User: A glutamate on a helix of FliT, the Shewanella flagellar chaperone for FliD, lies against the CDR2 loop of a nanobody. How do substitutions in this binder affect the pairing?

The target is: MVEVGVNEYINLLDDINSKALLVLDKINSVSAEDELSSSLVQELHELIEKRATLLQALVSDDDFTDREALEHQLILSQRLTVKSKKVLSHRLSLLHSNTAAKRQIKAYQAIESNR

The starting nanobody is: QVQLQESGGGLVQAGGSLRLSCAASGGNPDPGAMAWFRQAPGKAREFAAGIGRGGKYTDYEDSVKGRFTISRDNAKNTMYLQMNSLKPEDTAVYYCAAFDDLDDLQGFLLPTPMYWGKGTQVTVSS

Here is the predicted structure of the unmutated complex.
């Protein structure tokens, strides 16, 4: 039986943070009406949900005591939040479709509330 | 209440250097993680660099990596940003930001407010 350890949680978080930042850059580089845009926003949402689950697991693990690693995650959370607000603001100025805008807004709101 | 005060901004020619400081003060100033953000005219605010309390973890936006160095002196409750090889694109108001130091790891599951300074202007002329 294989269990996920504290170091594996941190490695997974680092990977997820890197992917989320990259996905945000890709979203900014494509048209809001592009099918790729919707796929990327869905990918971002899934990454943010997975990130939240891993953070909760890490903080709840009795063997974890590395407070500086959590401070690093707070910095990365704020970096993601600011970057997503920039992208959201730009795309809202370009989008007229209520349905597409609502879906994209929910993904960015999940990033903002993820602590 | 923790108060953050930036200093060290100014006008500098492209290729030059500046060192920003951010001093934390107030009733019980003991900030946890700290960061620098910047906002260029007409643009949204963006992350530049961040540092944990112990200095072990640092993070940089790709556009400044290799040119900017973040550091802190906890005895003085002060964070620094050494900015080298400055470009006109670095022209912005630079904001210091900090999280409160959290005593309990469970506190990291709660929304943690950031404190912001008033900003310091950096202008890089070509």
């Amino acid at each position: 039986m294989v269990e996920v350890g504290v170091n594996e949680y941190i490695n997974l978080l680092d990977d997820i943070n890197s992917k989320a930042l990259l996905v945000l850059d890709k979203i900014n580089s494509v048209s809001a009406e592009d099918e790729l845009s919707s796929s990327l926003v869905q990918e971002l949402h899934e990454l943010i949900e997975k990130r939240a689950t891993l953070l909760q697991a890490l903080v709840s693990d009795d063997d974890f005591t590395d407070r500086e690693a959590l401070e690093h995650q707070l910095i990365l959370s704020q970096r993601l939040t600011v970057k997503s607000k920039k992208v959201l603001s730009h795309r809202l100025s370009l989008l007229h479709s209520n349905t597409a805008a609502k879906r994209q807004i929910k993904a960015y709101q999940a990033i903002e509330s993820n602590r | 209440q923790v108060q953050l005060q930036e200093s060290g901004g100014g006008l500098v020619q492209a290729g030059g250097s500046l060192r920003l400081s951010c001093a934390a003060s107030g009733g019980n100033p003991d900030p946890g993680a700290m960061a620098w953000f910047r906002q260029a005219p007409g643009k949204a605010r963006e992350f530049a660099a961040g540092i944990g309390r112990g200095g072990k973890y640092t993070d940089y936006e790709d556009s400044v990596k290799g040119r900017f160095t973040i550091s802190r002196d906890n005895a003085k409750n002060t964070m620094y940003l050494q900015m080298n090889s400055l470009k006109p694109e670095d022209t912005a108001v630079y904001y210091c930001a900090a999280f409160d130091d959290l005593d309990d790891l469970q506190g990291f599951l709660l929304p943690t407010p950031m404190y912001w300074g008033k900003g310091t202007q950096v202008t890089v002329s070509s």

Advisor: That glutamate is Glu68, numbering sequentially along each chain. The binder's CDR2 meets it and its neighbours, CDR3 covers the target's Val59, Leu70 and Leu74, and the framework reaches from Ile75 to Lys86. All structures and binding changes here come from a model's assessment of each interface, not from measurement.

User: Does isoleucine in place of Arg53, in CDR2, give the target a stronger partner?

Advisor: No, a far weaker one is predicted. Arg53 hydrogen-bonds through its backbone to the target's Glu71, while the candidate has no reliable placement. A backbone contact does not explain that, though a branched, greasy side chain may suit this polar spot poorly.

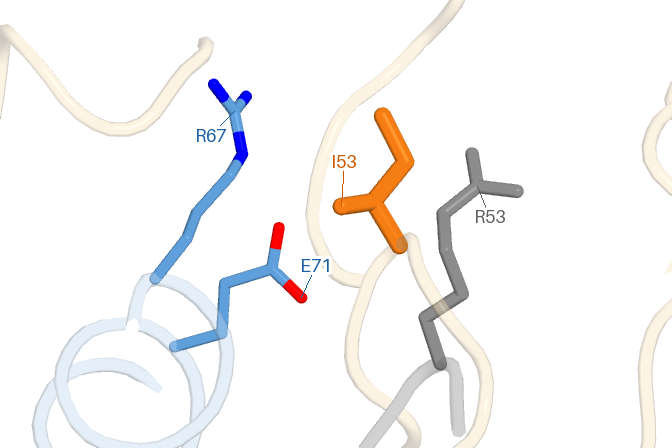
Isoleucine (orange) in place of binder Arg53 (gray), with target Arg67 and Glu71 in blue. In every panel, a dashed line is a polar contact in that particular model; a bond that most other predictions lack is treated as absent in the text.

User: Does phenylalanine in place of Tyr57, also in CDR2, push affinity up or down?

Advisor: Far down, by prediction. Tyr57 hydrogen-bonds to the target's Asp66 and rests against Glu68, Ala69 and His72. Phenylalanine keeps the ring, yet the model finds no convincing complex, suggesting that the hydroxyl matters. The starting design stays.

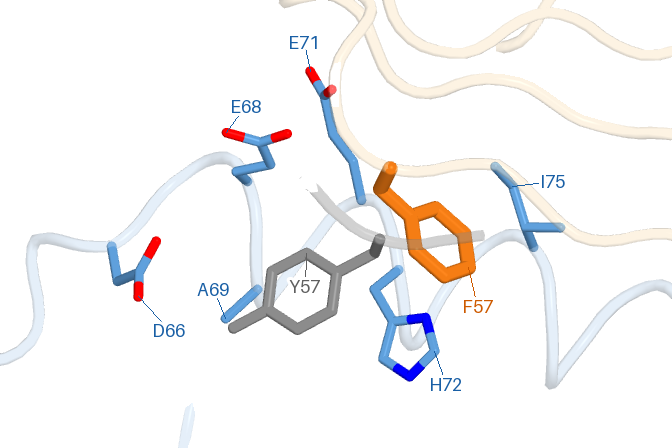
Phenylalanine in place of Tyr57, near target Asp66, Glu68, Ala69 and His72.

User: Does arginine in place of Leu105, in CDR3, enhance binding?

Advisor: Yes, it enhances predicted binding. Leucine lies against the target's Phe64, Thr65, Arg67 and Leu70. Arginine instead touches Val59 and hydrogen-bonds to the backbone of Leu58, Val59, Asp61 and Phe64. A helix ends there, and its exposed carbonyl oxygens probably welcome a positive donor. Although the binder's Asp101 loses its salt bridge to target Arg67, this becomes the best design so far.

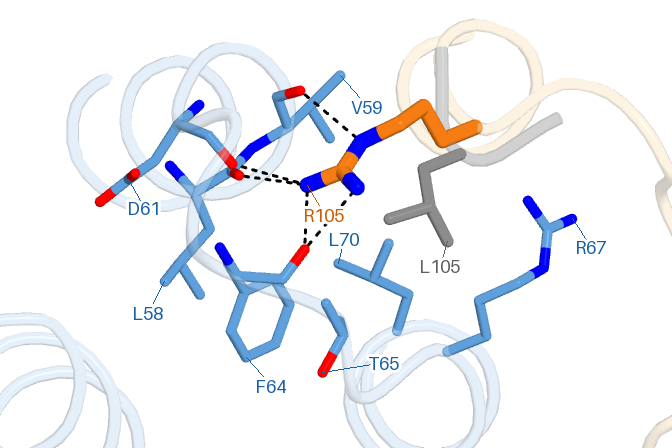
Arginine in place of Leu105, near target Leu58, Val59, Asp61 and Phe64.

User: Gain, loss or no change from glutamate in place of neighbouring Gln106?

Advisor: A large predicted loss. Gln106 now only grazes the target's Val59, yet the candidate cannot be placed with confidence. So light a contact explains little, but a negative charge may be unwelcome near those carbonyls.

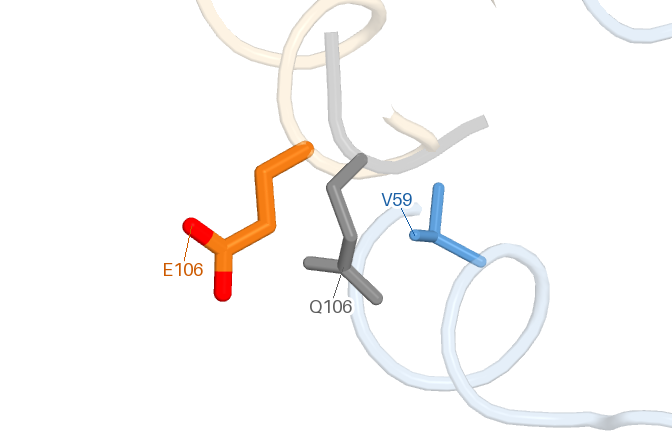
Glutamate in place of Gln106, near target Val59.

User: Would lysine in place of Arg105 make a stronger partner?

Advisor: No, an equivalent one in the model. Lysine keeps the hydrogen bonds to the target backbone at Val59, Asp61 and Phe64, drops the one to Leu58 and adds packing on Leu70. The binder's Lys56 also loses its backbone bond to target Glu68. Either positive side chain seems to serve, and arginine stays.

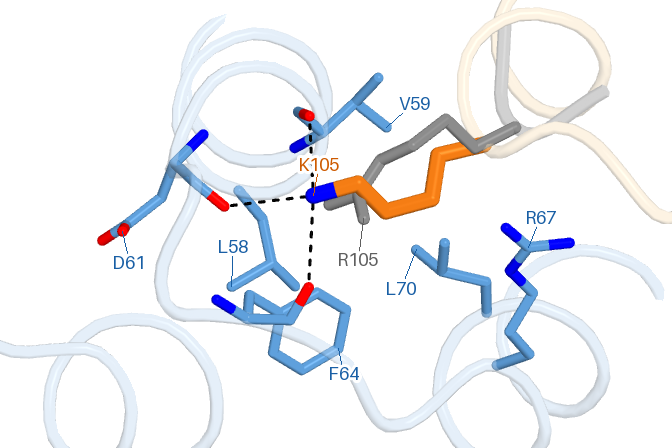
Lysine in place of Arg105, near target Leu58, Val59, Asp61, Phe64 and Leu70.

User: Which way does affinity move with serine in place of Tyr57?

Advisor: Down, the model predicts. Serine touches the target's His72 and makes a backbone hydrogen bond to Glu68, but gives up tyrosine's bond to Asp66 and most of its packing, presumably because it is too short. The binder's Lys56 loses its salt bridge to Asp66, while Asp101 regains one with target Arg67.

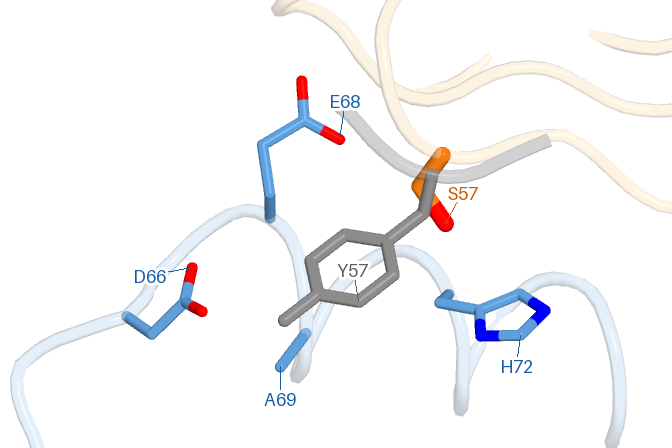
Serine in place of Tyr57, near target Asp66, Glu68, Ala69 and His72.

User: Is binding enhanced by glutamine in place of Arg105?

Advisor: No, predicted binding falls sharply. Arginine's bonds to the target backbone give way to no dependable arrangement. Glutamine can donate hydrogen bonds too, so charge is probably what arginine and lysine contribute. Neutral leucine may have managed through packing instead.

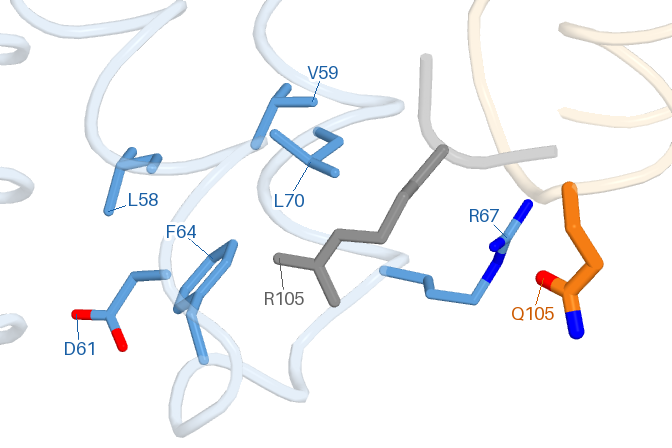
Glutamine in place of Arg105, laid onto the earlier design's pose, near target Leu58, Val59, Asp61 and Phe64.

User: Is glycine in place of Asp103, in CDR3, a gain, a loss or neither?

Advisor: Neither, as computed. Aspartate just brushes the target's Arg67, whereas glycine makes a backbone hydrogen bond to it and the binder's Leu102 loses its own. Asp101 recovers its salt bridge, and the binder's Gly55 and Tyr57 add backbone bonds to target Glu68. The rearrangement brings no evident benefit, so aspartate stays.

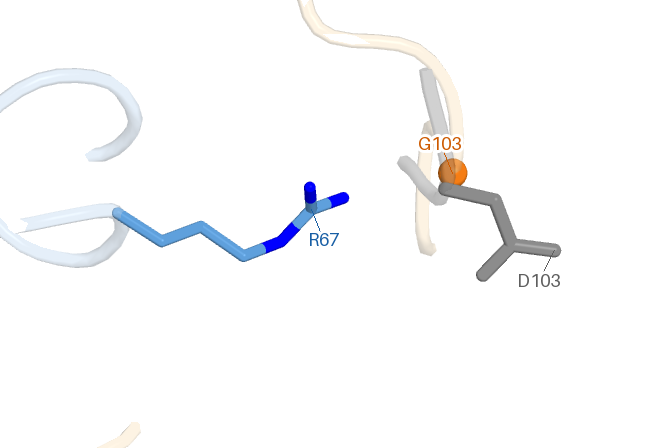
Glycine in place of Asp103, near target Arg67.

User: Does the target get a stronger partner with threonine in place of Leu110, in CDR3?

Advisor: No, a comparable one is predicted. Leucine hardly reaches the target's last residue, Arg115, and threonine makes no consistent contact. The position seems peripheral, and the substitution is not kept.

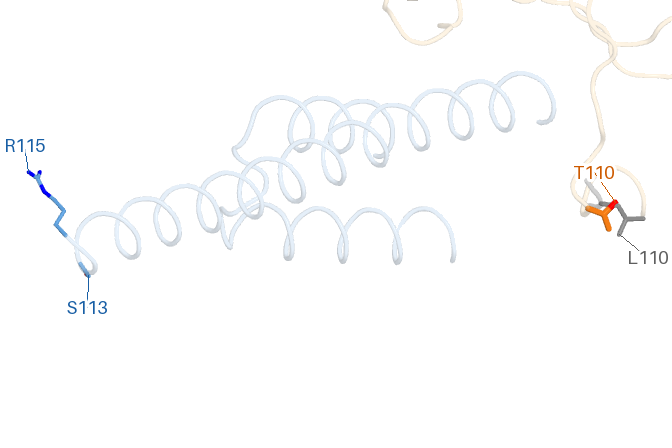
Threonine in place of Leu110, with target Ser113 and Arg115.

User: Does histidine in place of Tyr57 raise or lower affinity?

Advisor: It lowers predicted affinity greatly, leaving no trustworthy complex. Histidine's shorter ring probably cannot both reach the target's Asp66 and cover Glu68, Ala69 and His72 as tyrosine does. Why serine does less harm than either replacement ring is unclear.

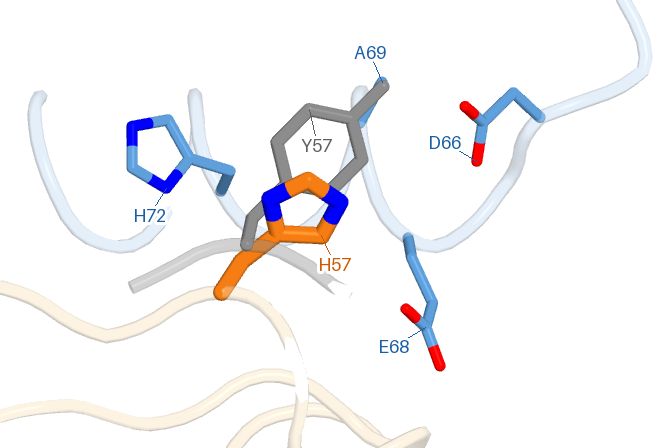
Histidine in place of Tyr57, near target Asp66, Glu68, Ala69 and His72.

User: Does isoleucine in place of Phe108, in CDR3, improve binding?

Advisor: No, it greatly reduces modelled binding. Phenylalanine spreads across the target's Arg67, Leu70, Glu71 and Leu74, while isoleucine keeps only the leucines. The binder's Leu102 picks up Leu70 and Glu71, but CDR2 loses a backbone bond to Glu68 and the salt bridge to Asp66. The broad ring probably helps seat the whole binder.

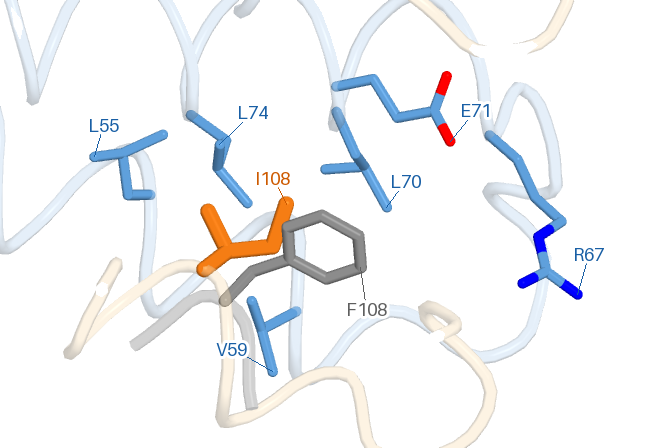
Isoleucine in place of Phe108, near target Arg67, Leu70, Glu71 and Leu74.

User: And methionine in place of Phe108: gain, loss or no change?

Advisor: A large loss is predicted, with no credible placement to succeed the ring's packing around the target's Leu70 and Leu74. Methionine is hydrophobic but slim and flexible, so greasiness alone appears insufficient.

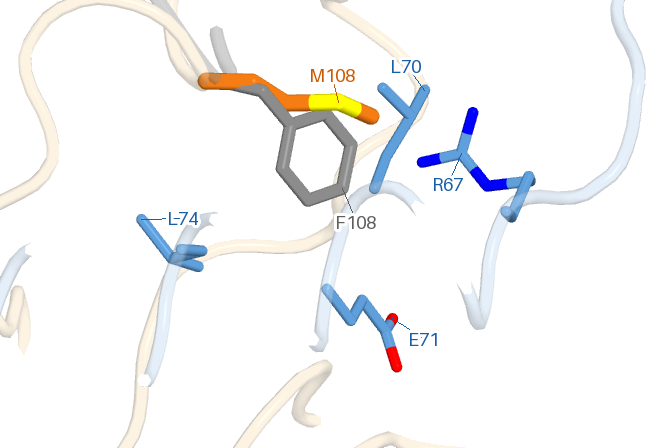
Methionine in place of Phe108, near target Arg67, Leu70, Glu71 and Leu74.

User: Is the nanobody a stronger partner with tyrosine in place of Phe99, in CDR3?

Advisor: No, a weaker one, according to the model. Phenylalanine sits against the target's Leu74 and Ile75, while tyrosine touches Leu74 and Gln78. The binder's Lys56 loses its bonds to target Asp66 and Glu68, and Arg53 comes near the like-charged target Arg67. The added hydroxyl may fit this hydrophobic patch poorly and shift the binder.

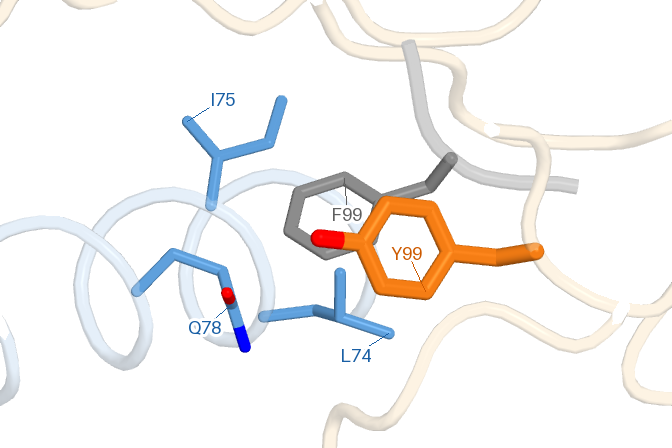
Tyrosine in place of Phe99, near target Leu74, Ile75 and Gln78.

User: Up or down for affinity with valine in place of Gly52, in CDR2?

Advisor: Up, by prediction. Glycine scarcely meets the target's Glu71 and Ile75, whereas valine nestles against Glu68, Glu71 and His72. The binder's Gly55 gains a backbone hydrogen bond to Glu68, and Lys56 gains packing there. Valine likely fills a gap, since even charged side chains have nonpolar stems to lean on. With Arg105 retained, this is now the best design so far.

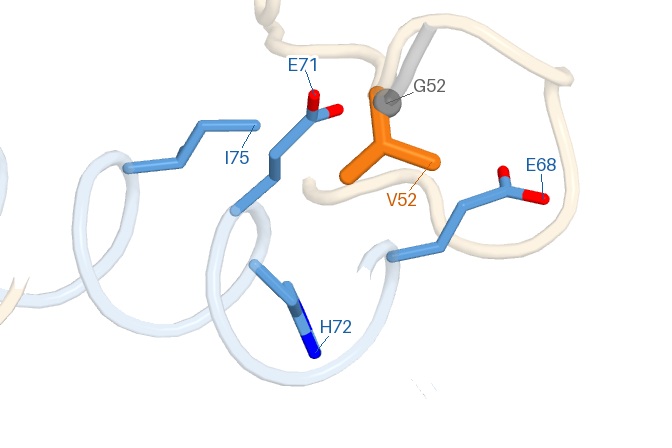
Valine in place of Gly52, near target Glu68, Glu71, His72 and Ile75.

User: Does arginine in place of Lys56, in CDR2, enhance binding?

Advisor: No, predicted binding is essentially unaltered. Both form a salt bridge with the target's Asp66, and both pack on Glu68 and bond to it through the backbone. Either long, positive side chain appears adequate, so lysine stays.

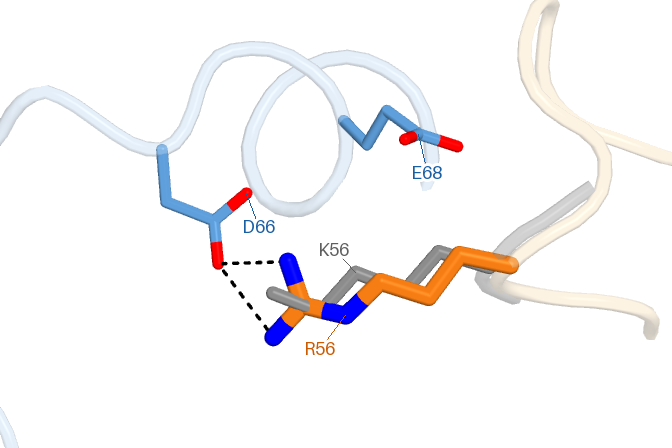
Arginine in place of Lys56, near target Asp66 and Glu68.

User: Any gain or loss from alanine in place of Gly32, in CDR1?

Advisor: No real change is computed. Alanine turns a faint contact with the target's Glu71 into packing. The binder's Arg53 trades its backbone bond to Glu71 for a salt bridge but nears target Arg67, and binder Tyr60 loses a backbone bond to target Arg79. These shifts may cancel, and glycine stays.

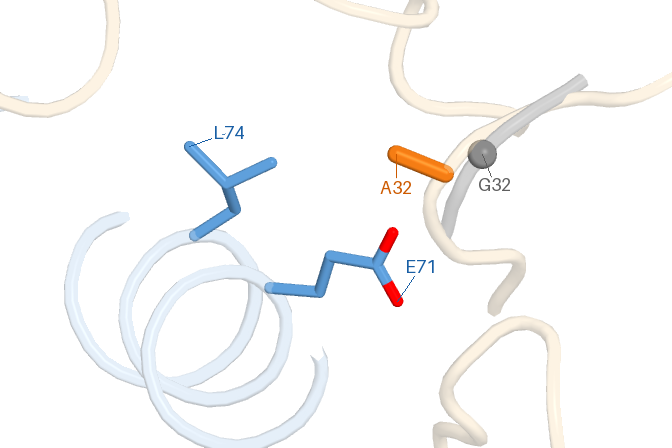
Alanine in place of Gly32, near target Glu71 and Leu74.

User: Does serine in place of Arg53 give the target a stronger partner?

Advisor: No, an equivalent one is expected. Serine keeps the backbone hydrogen bond to the target's Glu71 and adds another through its side chain. Arginine's charge thus seems dispensable here, and isoleucine's trouble, in an earlier design, may lie in its shape or greasiness. Arginine stays.

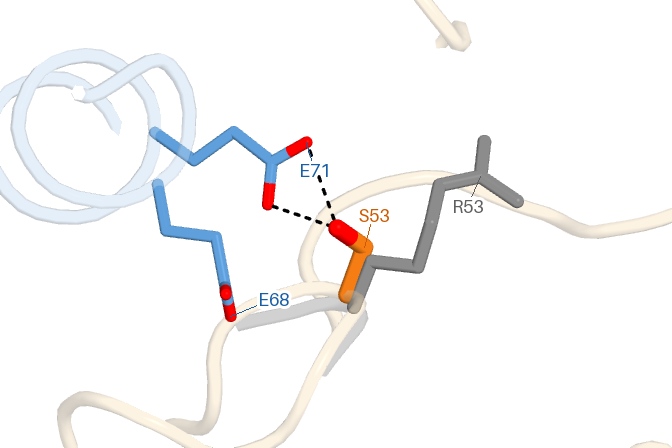
Serine in place of Arg53, near target Glu68 and Glu71.

User: Which design is best overall, and what does this target want?

Advisor: The best carries arginine in place of Leu105 and valine in place of Gly52. It is predicted to bind far better than the starting nanobody, though confidence in its interface is only moderate.

Its sequence is: QVQLQESGGGLVQAGGSLRLSCAASGGNPDPGAMAWFRQAPGKAREFAAGIVRGGKYTDYEDSVKGRFTISRDNAKNTMYLQMNSLKPEDTAVYYCAAFDDLDDRQGFLLPTPMYWGKGTQVTVSS

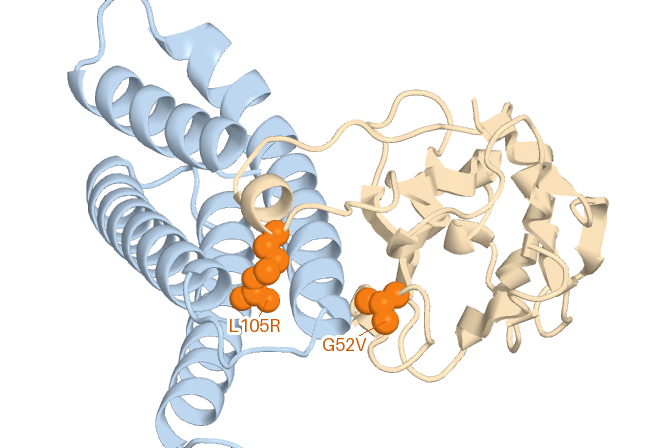
The whole final complex, with the target pale blue, the binder pale orange and the side chains that differ from the start as orange spheres.

The predictions favor arginine or lysine at binder position 105, facing the target backbone from Leu58 to Phe64, and phenylalanine at 99 and 108, over the patch formed by the target's Leu70, Leu74 and Ile75. In CDR2 they favor valine at 52 against the target's Glu68, Glu71 and His72, a polar residue at 53, and a positive residue at 56 with tyrosine at 57, both reaching target Asp66. The framework's Glu46, Asp59 and Glu61 pair with the target's Lys86, Arg79 and Lys83, although no candidate tests them.

The substitutions tried at binder positions 32, 103 and 110 make little predicted difference. The predictions argue against isoleucine at 53, glutamine at 105, glutamate at 106, tyrosine at 99, and replacing Tyr57 or Phe108, even with a side chain that looks similar.